Mutating a minibinder against acyl carrier protein

An arginine stands out at this site on acyl carrier protein from Pseudomonadota: a positive charge on an otherwise largely acidic protein, sharing a helix with exposed leucine, isoleucine and valine side chains. A 74-residue minibinder faced it with its second and third helices. The structures and binding effects below came from computation, so treat them as plausible estimates rather than measurements.

Target sequence: MSESTLETIREIMIDVFDLDDDFELTADTSADDIDEWDSLSHIRLVVAVERQFGIKFKNSEIEGLKNVGELVSVIDGKLG

Starting binder: NNFFFEGLSPKATKEFIKELSKIRKKYREKRAKGEFSYKELREFVLEVSRVAEKYVGEEKIDEVARQLYEEIYN

In silico complex, binder last:
């Protein structure tokens, strides 16, 4: 798991979900851990990630994301 | 409903509101036709982001998108 990718995602998530600057993000973090993570903010996160990394997610990848670790894995695979 | 932002002139505010109204109408129509899945939601977010960035800045995108999204469903 790329530490740079995870830190970039953390910064995006803090902005998208209005989290505290010191929010502790792990690969296991999921929508169940964050009340602000709903259908709209999920897509907001996806779009922000696509813009940041210059990638495009398939709809199946968007629907299937279970946690931050899976998000990092998909990103790393596309950069690959 | 009222997207008031201090850094925006009355003319720019009117233009901003007009652009948001176009987006709201488009996606209400798509929802009424049963065409509002992840594909349409992604396009909605992209359209709102472009308008919000132009008039009120990147940091306001979430606020604008959330309010407009609720207006499509309410």
């Amino acid at each position: 798991m790329s530490e740079s990718t995870l830190e970039t995602i953390r910064e995006i998530m803090i902005d998208v979900f209005d989290l505290d600057d010191d929010f502790e993000l792990t690969a296991d973090t999921s929508a169940d851990d964050i009340d602000e993570w709903d259908s709209l903010s999920h897509i907001r996160l996806v779009v922000a990630v696509e813009r940041q990394f210059g990638i495009k997610f398939k709809n199946s990848e968007i629907e299937g994301l279970k946690n931050v670790g899976e998000l990092v894995s998909v990103i790393d695979g596309k950069l690959g | 409903n009222n997207f008031f932002f201090e850094g925006l002139s009355p003319k720019a505010t009117k233009e901003f509101i007009k652009e948001l109204s176009k987006i709201r109408k488009k996606y209400r129509e798509k929802r009424a036709k049963g065409e509002f899945s992840y594909k349409e939601l992604r396009e909605f977010v992209l359209e709102v982001s472009r308008v919000a960035e132009k008039y009120v800045g990147e940091e306001k995108i979430d606020e604008v998108a959330r309010q407009l999204y609720e207006e499509i469903y309410n």

Each variant was made from, and compared with, the parent sequence, meaning the best design up to that point. Mutations were carried forward only when the variant ranked better. Residues belong to the binder unless identified as the target's.

Variant 1 had arginine in place of Tyr38, methionine in place of Lys39 and leucine in place of Asp62. Tyr38 had rested against target Ile43 and Glu63, Lys39 had grazed target Asn59, and Asp62 had formed a salt bridge with target Arg44. The combination ranked worse. No reliable binding geometry emerged, so the contacts could not explain the loss.

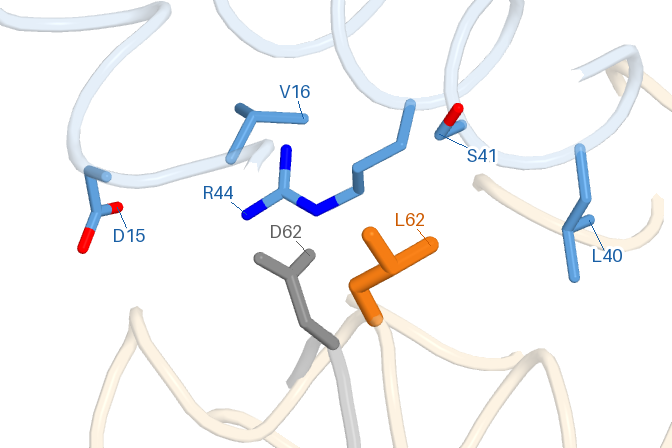
Leucine (orange) in place of Asp62 (gray), with target residues in blue, including Asp15, Leu40 and Arg44. Here and below, any dashes link polar atoms that lie close in one sampled model; the text counts only contacts that most of the models share.

Variant 2 put asparagine in place of Asp62, the third-helix residue paired with target Arg44. This was predicted to strengthen binding and became the parent sequence. Asn62 lay against target Arg44 and hydrogen-bonded to both it and the backbone of target Asp15. A neutral amide probably suited a spot so close to an acidic target residue better than a carboxylate did.

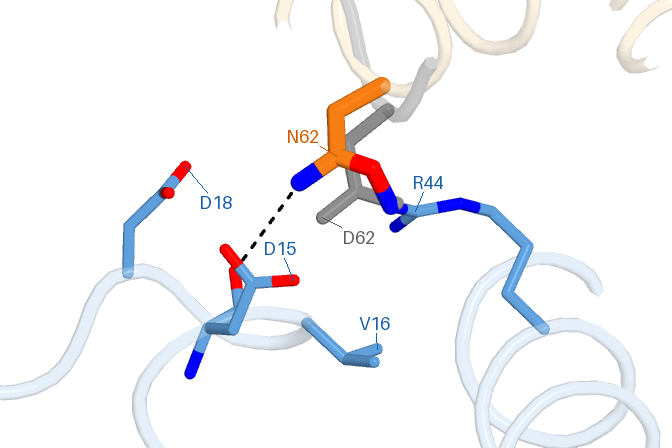
Asparagine in place of Asp62, with target Asp15, Val16, Asp18 and Arg44.

Variant 3 combined alanine in place of Val45 with glutamate in place of Asn62. Val45 had leaned on target Ile43 and Arg44, while Asn62 had linked target Asp15 and Arg44. It ranked far worse and could not be placed on the target with confidence. Returning a negative charge to position 62 may have hurt, though its effect could not be separated from the alanine's.

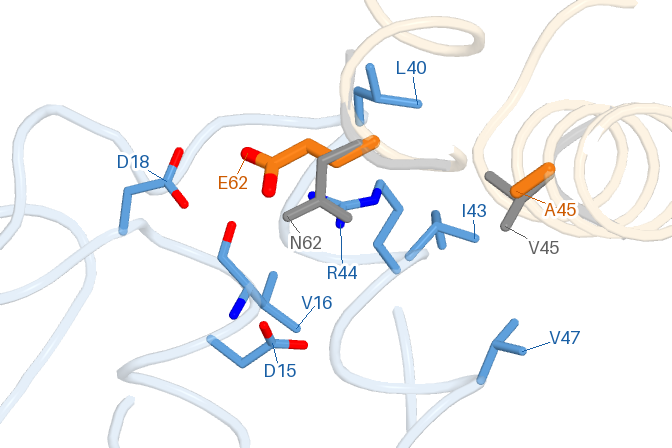
Glutamate in place of Asn62 and alanine in place of Val45, overlaid on the parent's pose with target Asp15, Ile43 and Arg44.

Variant 4 carried valine in place of Ala65, which had only brushed target Leu40 and Arg44. The mutation was predicted to diminish binding. The modelled complex was uncertain, but a branched side chain may have been too bulky here, and valine also favors helices less than alanine does.

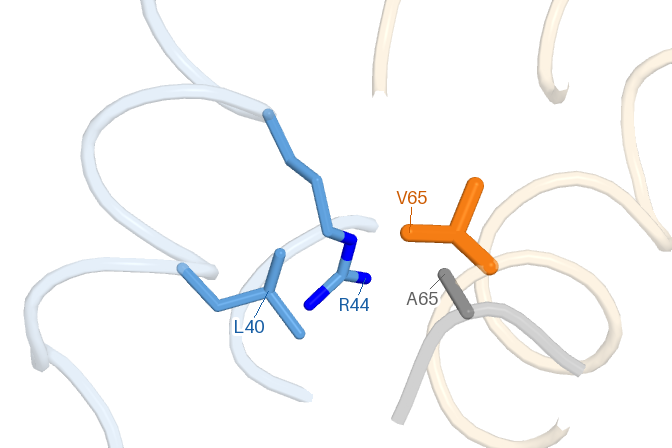
Valine in place of Ala65, with target Leu40 and Arg44.

Variant 5 introduced tyrosine in place of Arg42, a second-helix residue that had touched target Ile43 and formed a salt bridge with target Glu50. It ranked better, and the tyrosine was kept. Tyr42 lay across target Ile43, Val47 and Glu50 and hydrogen-bonded to that glutamate, while Val45 gained contact with target Val47. The ring likely covered the hydrophobic patch while its hydroxyl served the polar edge.

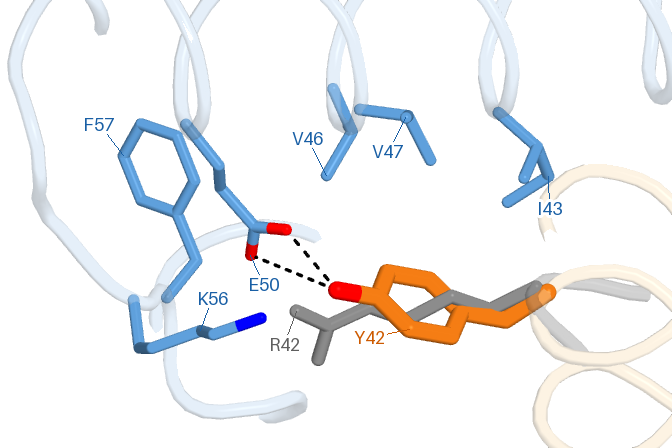
Tyrosine in place of Arg42, with target Ile43, Val46, Val47 and Glu50.

Variant 6 had glutamate in place of Arg66, which had paired with target Asp38 and rested on target Leu40. Binding was predicted to weaken. Glu66 made only glancing contact with that leucine, and the salt bridge was gone, as expected when an acid is offered to another acid.

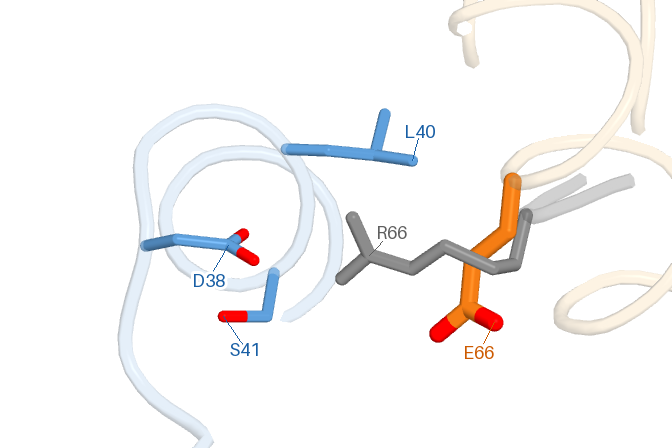
Glutamate in place of Arg66, with target Asp38, Leu40 and Ser41.

Variant 7 used phenylalanine in place of both Tyr38 and Tyr42, plus glutamine in place of Ser49. Tyr38 had contacted target Ile43 and Asn59, Tyr42 had covered target Ile43, Val47 and Glu50, and Ser49 had lacked a steady partner. The set ranked worse. Phe38 additionally reached target Ile62 and Glu63, Phe42 sat on target Ile43, Val46 and Val47, and Gln49 skimmed the surface. Losing the hydrogen bond to target Glu50 was a plausible cost, though not tested alone.

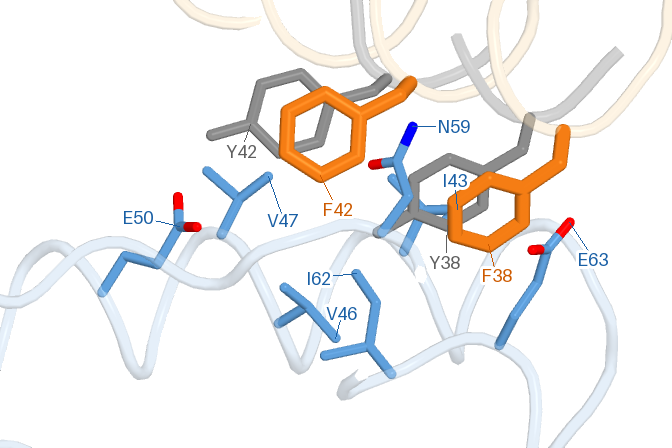
Phenylalanine in place of Tyr38 and Tyr42, with target Ile43, Val47, Glu50 and Glu63.

Variant 8 put tyrosine in place of Leu41, which had nestled against target Ser39, Leu40 and Ile43. This was predicted to weaken binding greatly. Tyr41 kept the hydrophobic partners but not the serine. Although Asn62 gained a hydrogen bond to target Asp15, Arg66 left target Asp38 and Leu40 and approached the like charge of target Arg44. The larger ring probably disturbed the fit of neighboring residues.

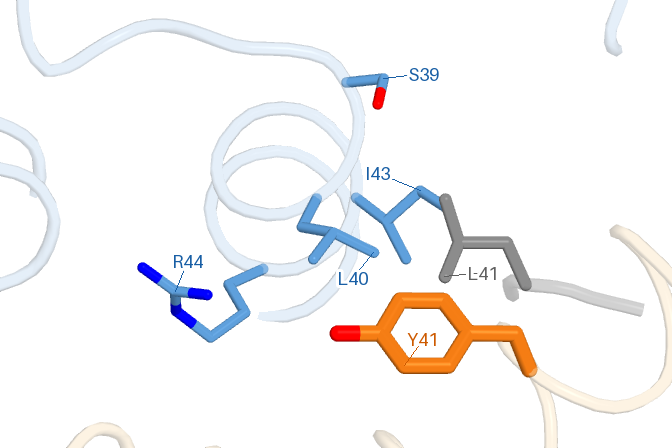
Tyrosine in place of Leu41, with target Ser39, Leu40, Ile43 and Arg44.

Variant 9 brought methionine in place of Tyr38, glutamine in place of Ile61 and leucine in place of Tyr69. On the target, Tyr38 had touched Ile43 and Asn59, while the other two had met Arg44 and Leu40, respectively. It ranked worse. Met38 contacted target Ile43 and Glu63, and Gln61 grazed target Arg51. Leu69 stayed on target Leu40, which gained Ala65 as a partner but lost Phe44. That rearrangement may have contributed.

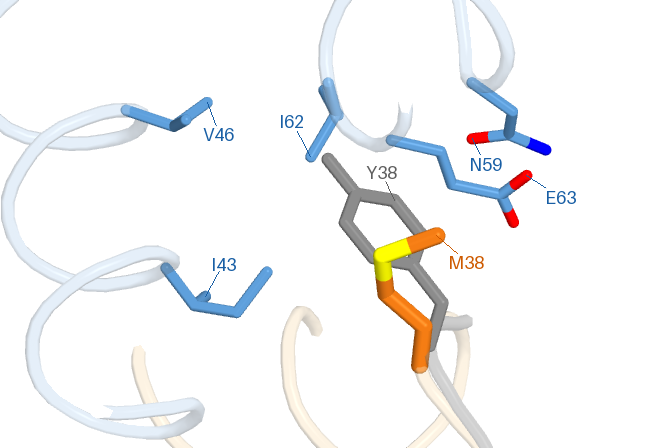
Methionine in place of Tyr38, with target Ile43, Asn59 and Glu63.

Variant 10 isolated glutamine in place of Ile61, which had lain against target Arg44. The ranking was essentially unchanged, and the parent sequence stayed. Gln61 only brushed target Arg44 and Arg51, suggesting that the isoleucine's contact mattered little and that variant 9 suffered mainly from its other mutations.

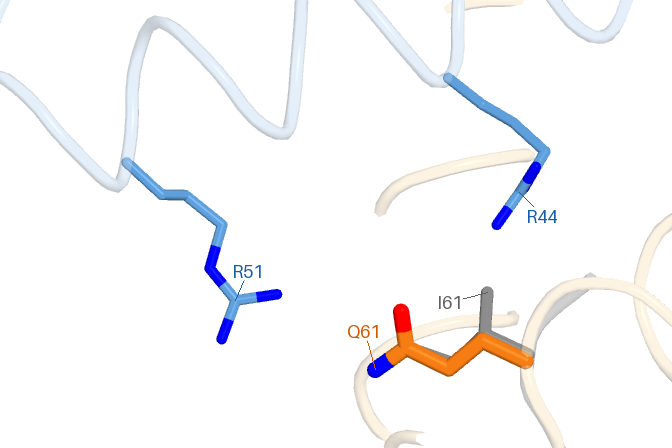
Glutamine in place of Ile61, with target Arg44 and Arg51.

Variant 11 paired methionine in place of Tyr38 with aspartate in place of Ser49. The tyrosine had touched target Ile43 and Asn59, whereas the serine had made no lasting contact. Together they were predicted to boost binding, and both entered the parent sequence. Met38 spread over target Ile43, Asn59, Ile62 and Glu63, and Asp49 formed a salt bridge with target Arg51. The added charge pair was an appealing explanation, but either mutation could have helped.

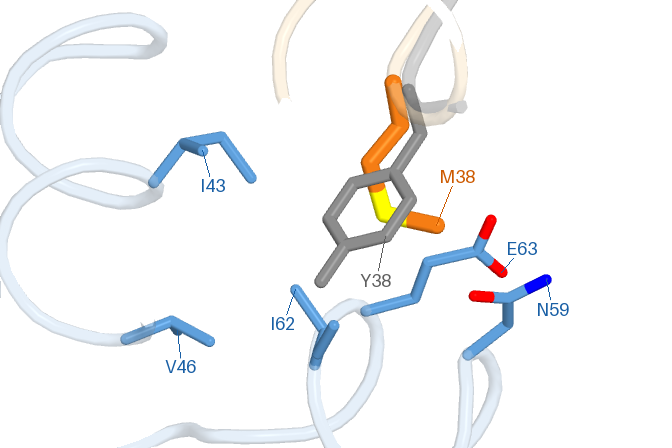
Methionine in place of Tyr38, with target Ile43, Asn59, Ile62 and Glu63.

Variant 12 had alanine in place of Asp49, arginine in place of Ile61 and aspartate in place of Asn62. Asp49 had paired with target Arg51, Ile61 had grazed target Arg44, and Asn62 had hydrogen-bonded to target Arg44 and the Asp15 backbone. The result ranked far worse, with no dependable pose. Removing a salt bridge, adding a positive charge near the target's arginines and restoring an acid near target Asp15 could each have counted against it.

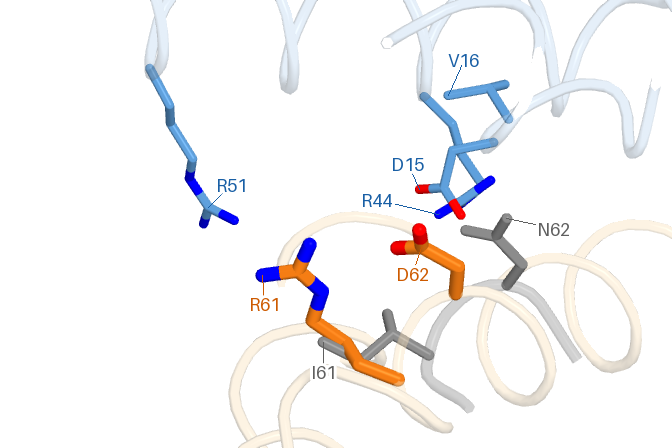
Aspartate in place of Asn62 and arginine in place of Ile61, overlaid on the parent's pose with target Asp15, Arg44 and Arg51.

Variant 13 had serine in place of Val45, glutamine in place of Ile61 and glutamine in place of Asn74. Val45 had contacted target Ile43, Arg44 and Val47, Ile61 had skimmed that arginine, and terminal Asn74 had no steady partner. This ranked better, and all three were carried forward. Target Arg44 gained a hydrogen bond from Ser45, a salt bridge from Asp49 and contact with Ala65, while Asn62 retained only its hydrogen bond to that arginine. The glutamines made little or no contact, so the more polar setting around the arginine was the likeliest benefit, although the serine was never tested alone.

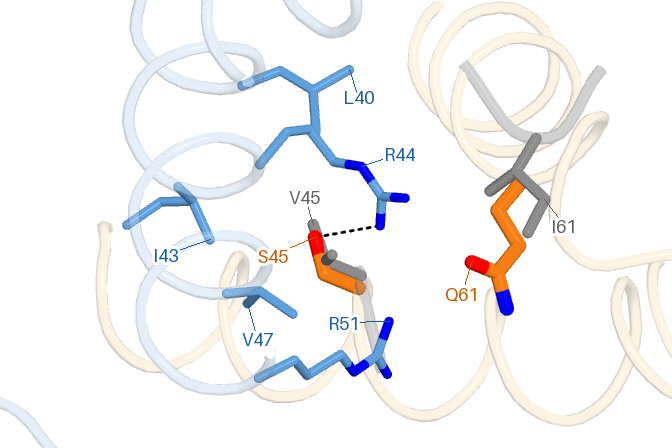
Serine in place of Val45 and glutamine in place of Ile61, with target Ile43, Arg44, Val47 and Arg51.

Variant 14 combined methionine in place of Leu41, lysine in place of Tyr42 and threonine in place of Arg66. Leu41 had sat on target Ser39, Leu40 and Ile43, Tyr42 on target Ile43, Val47 and Glu50, and Arg66 on target Asp38 and Leu40. These mutations were predicted to diminish binding sharply. No trustworthy complex was obtained, perhaps because several well-matched side chains went at once.

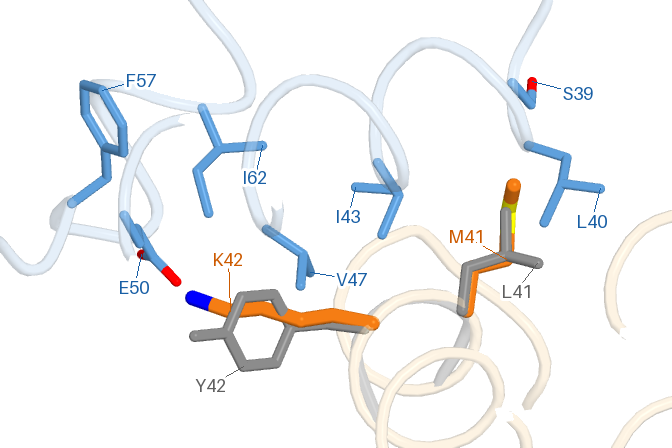
Lysine in place of Tyr42 and methionine in place of Leu41, overlaid on the parent's pose with target Leu40, Ile43 and Glu50.

Variant 15 put tyrosine in place of Met38, isoleucine in place of Tyr42 and aspartate in place of Asn62. Met38 had touched target Ile43 and Glu63, Tyr42 had spanned target Ile43, Val47 and Glu50, and Asn62 had hydrogen-bonded to target Arg44. It ranked far worse. Tyr38 added target His42 and Ile62, but Ile42 reached only target Ile43, Leu46 left target Val47, and Asp49 sat less snugly against target Arg51. Asp62 paired with target Arg44 while lying close to target Asp15. Thinner hydrophobic coverage and repulsion between the acids probably both contributed.

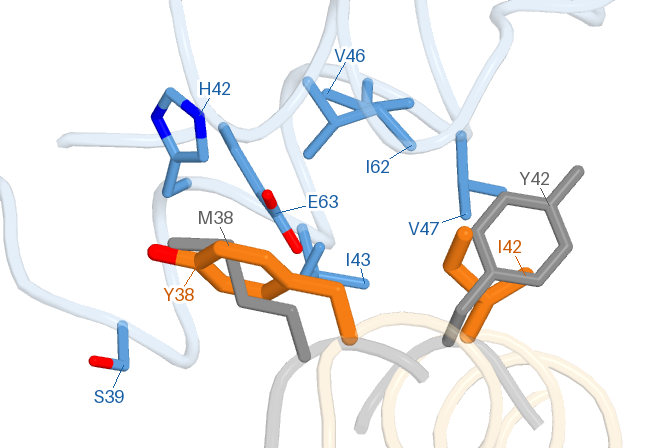
Tyrosine in place of Met38 and isoleucine in place of Tyr42, with target His42, Ile43, Val47 and Glu63.

Variant 16 carried serine in place of Tyr69, which had rested on target Leu40. Binding was predicted to weaken markedly. Ser69 still touched that leucine, but Arg66 lost target Asp38 and Leu40, and Leu46 lost target Val47. New contacts with target Asp15, Arg51 and Asn59 elsewhere did not compensate. The ring may have helped hold the binder in its orientation.

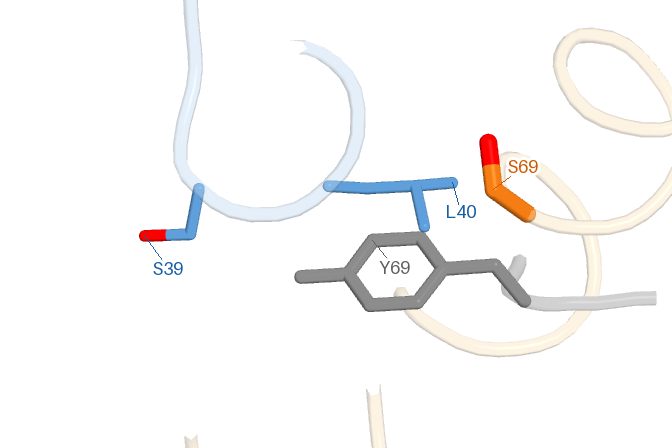
Serine in place of Tyr69, with target Ser39 and Leu40.

Variant 17 used isoleucine in place of Tyr42, serine in place of Asn62 and alanine in place of Arg66. Their polar partners on the target had been Glu50, Arg44 and Asp38, respectively. The trio ranked far worse, and its position on the target was unresolved. Neither isoleucine nor alanine could supply the original polar interaction, which likely explained part of the drop.

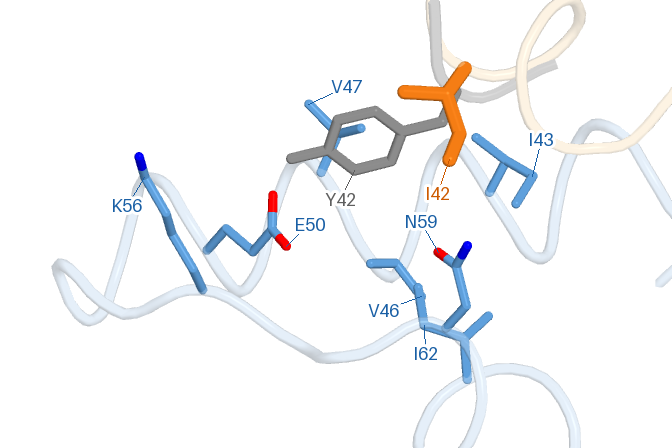
Isoleucine in place of Tyr42, with target Ile43, Val46, Val47 and Glu50.

Variant 18 introduced glutamate in place of Asp49, threonine in place of Asn62 and leucine in place of Ala65. Each old residue had contacted target Arg44, and Asp49 had also paired with target Arg51. The combination was predicted to diminish binding greatly. Thr62 still hydrogen-bonded to target Arg44, and Leu65 pressed against it and target Leu40. However, Glu49 paired only with target Arg51, Ser45 lost its hydrogen bond, and Phe44 left target Leu40. Crowding at position 65 would fit variant 4, though the longer acid may also have mattered.

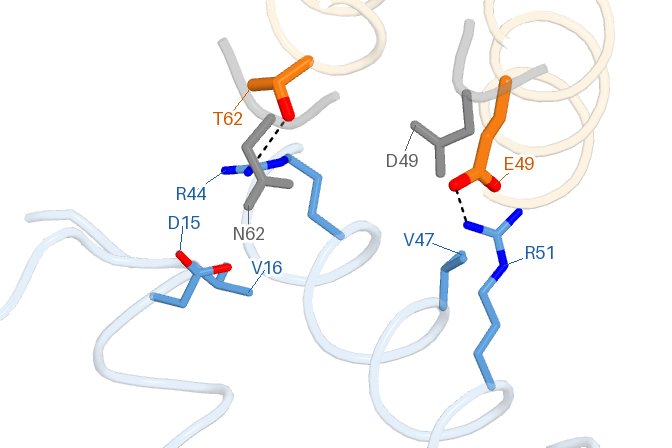
Glutamate in place of Asp49 and threonine in place of Asn62, with target Asp15, Arg44 and Arg51.

Variant 19 had asparagine in place of Tyr42, which had covered target Ile43 and Val47 and hydrogen-bonded to target Glu50. It ranked far worse and gave no convincing pose. A short amide presumably could neither cover the hydrophobic patch nor reach the glutamate as tyrosine had.

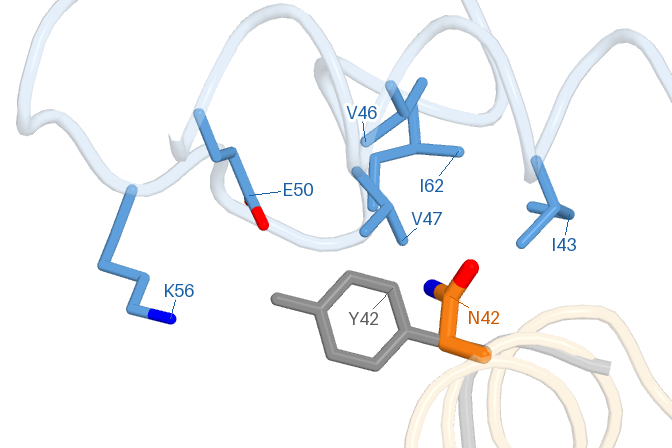
Asparagine in place of Tyr42, overlaid on the parent's pose with target Ile43, Val47 and Glu50.

The best design overall was variant 13, which ranked far better than the start and had a confidently predicted interface. It carried Met38, Tyr42, Ser45, Asp49, Gln61, Asn62 and Gln74 as its mutations.

Final binder: NNFFFEGLSPKATKEFIKELSKIRKKYREKRAKGEFSMKELYEFSLEVDRVAEKYVGEEKQNEVARQLYEEIYQ

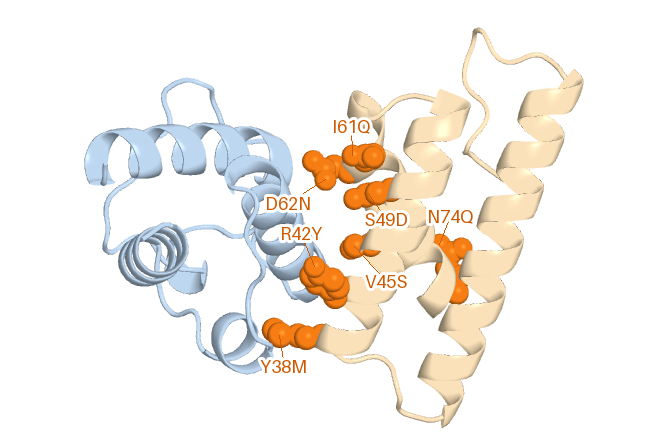
The whole final complex, with the target in pale blue, the binder in pale orange and side chains that differ from the start as orange spheres.

The predictions favored a binder that covered the target's hydrophobic strip of Leu40, Ile43 and Val47 while matching the charges beside it. On the binder, that meant leucine at 41, tyrosine at 42 to cover the strip and reach target Glu50, and tyrosine at 69 over target Leu40, supported by Met38, Phe44 and Leu46. Arginine at 66 matched target Asp38. Around target Arg44, the preferred set was compact: serine at 45, neutral asparagine at 62, alanine at 65, and aspartate at 49, which also paired with target Arg51. Position 61 accepted isoleucine or glutamine.

Single mutations argued against an acid at 62 or 66, tyrosine at 41, valine at 65, and a small polar residue at 42 or 69. More generally, the predictions did not always favor a salt bridge: at positions 42 and 62, a neutral hydrogen-bonding side chain that suited the surrounding surface ranked better than the charged one it replaced.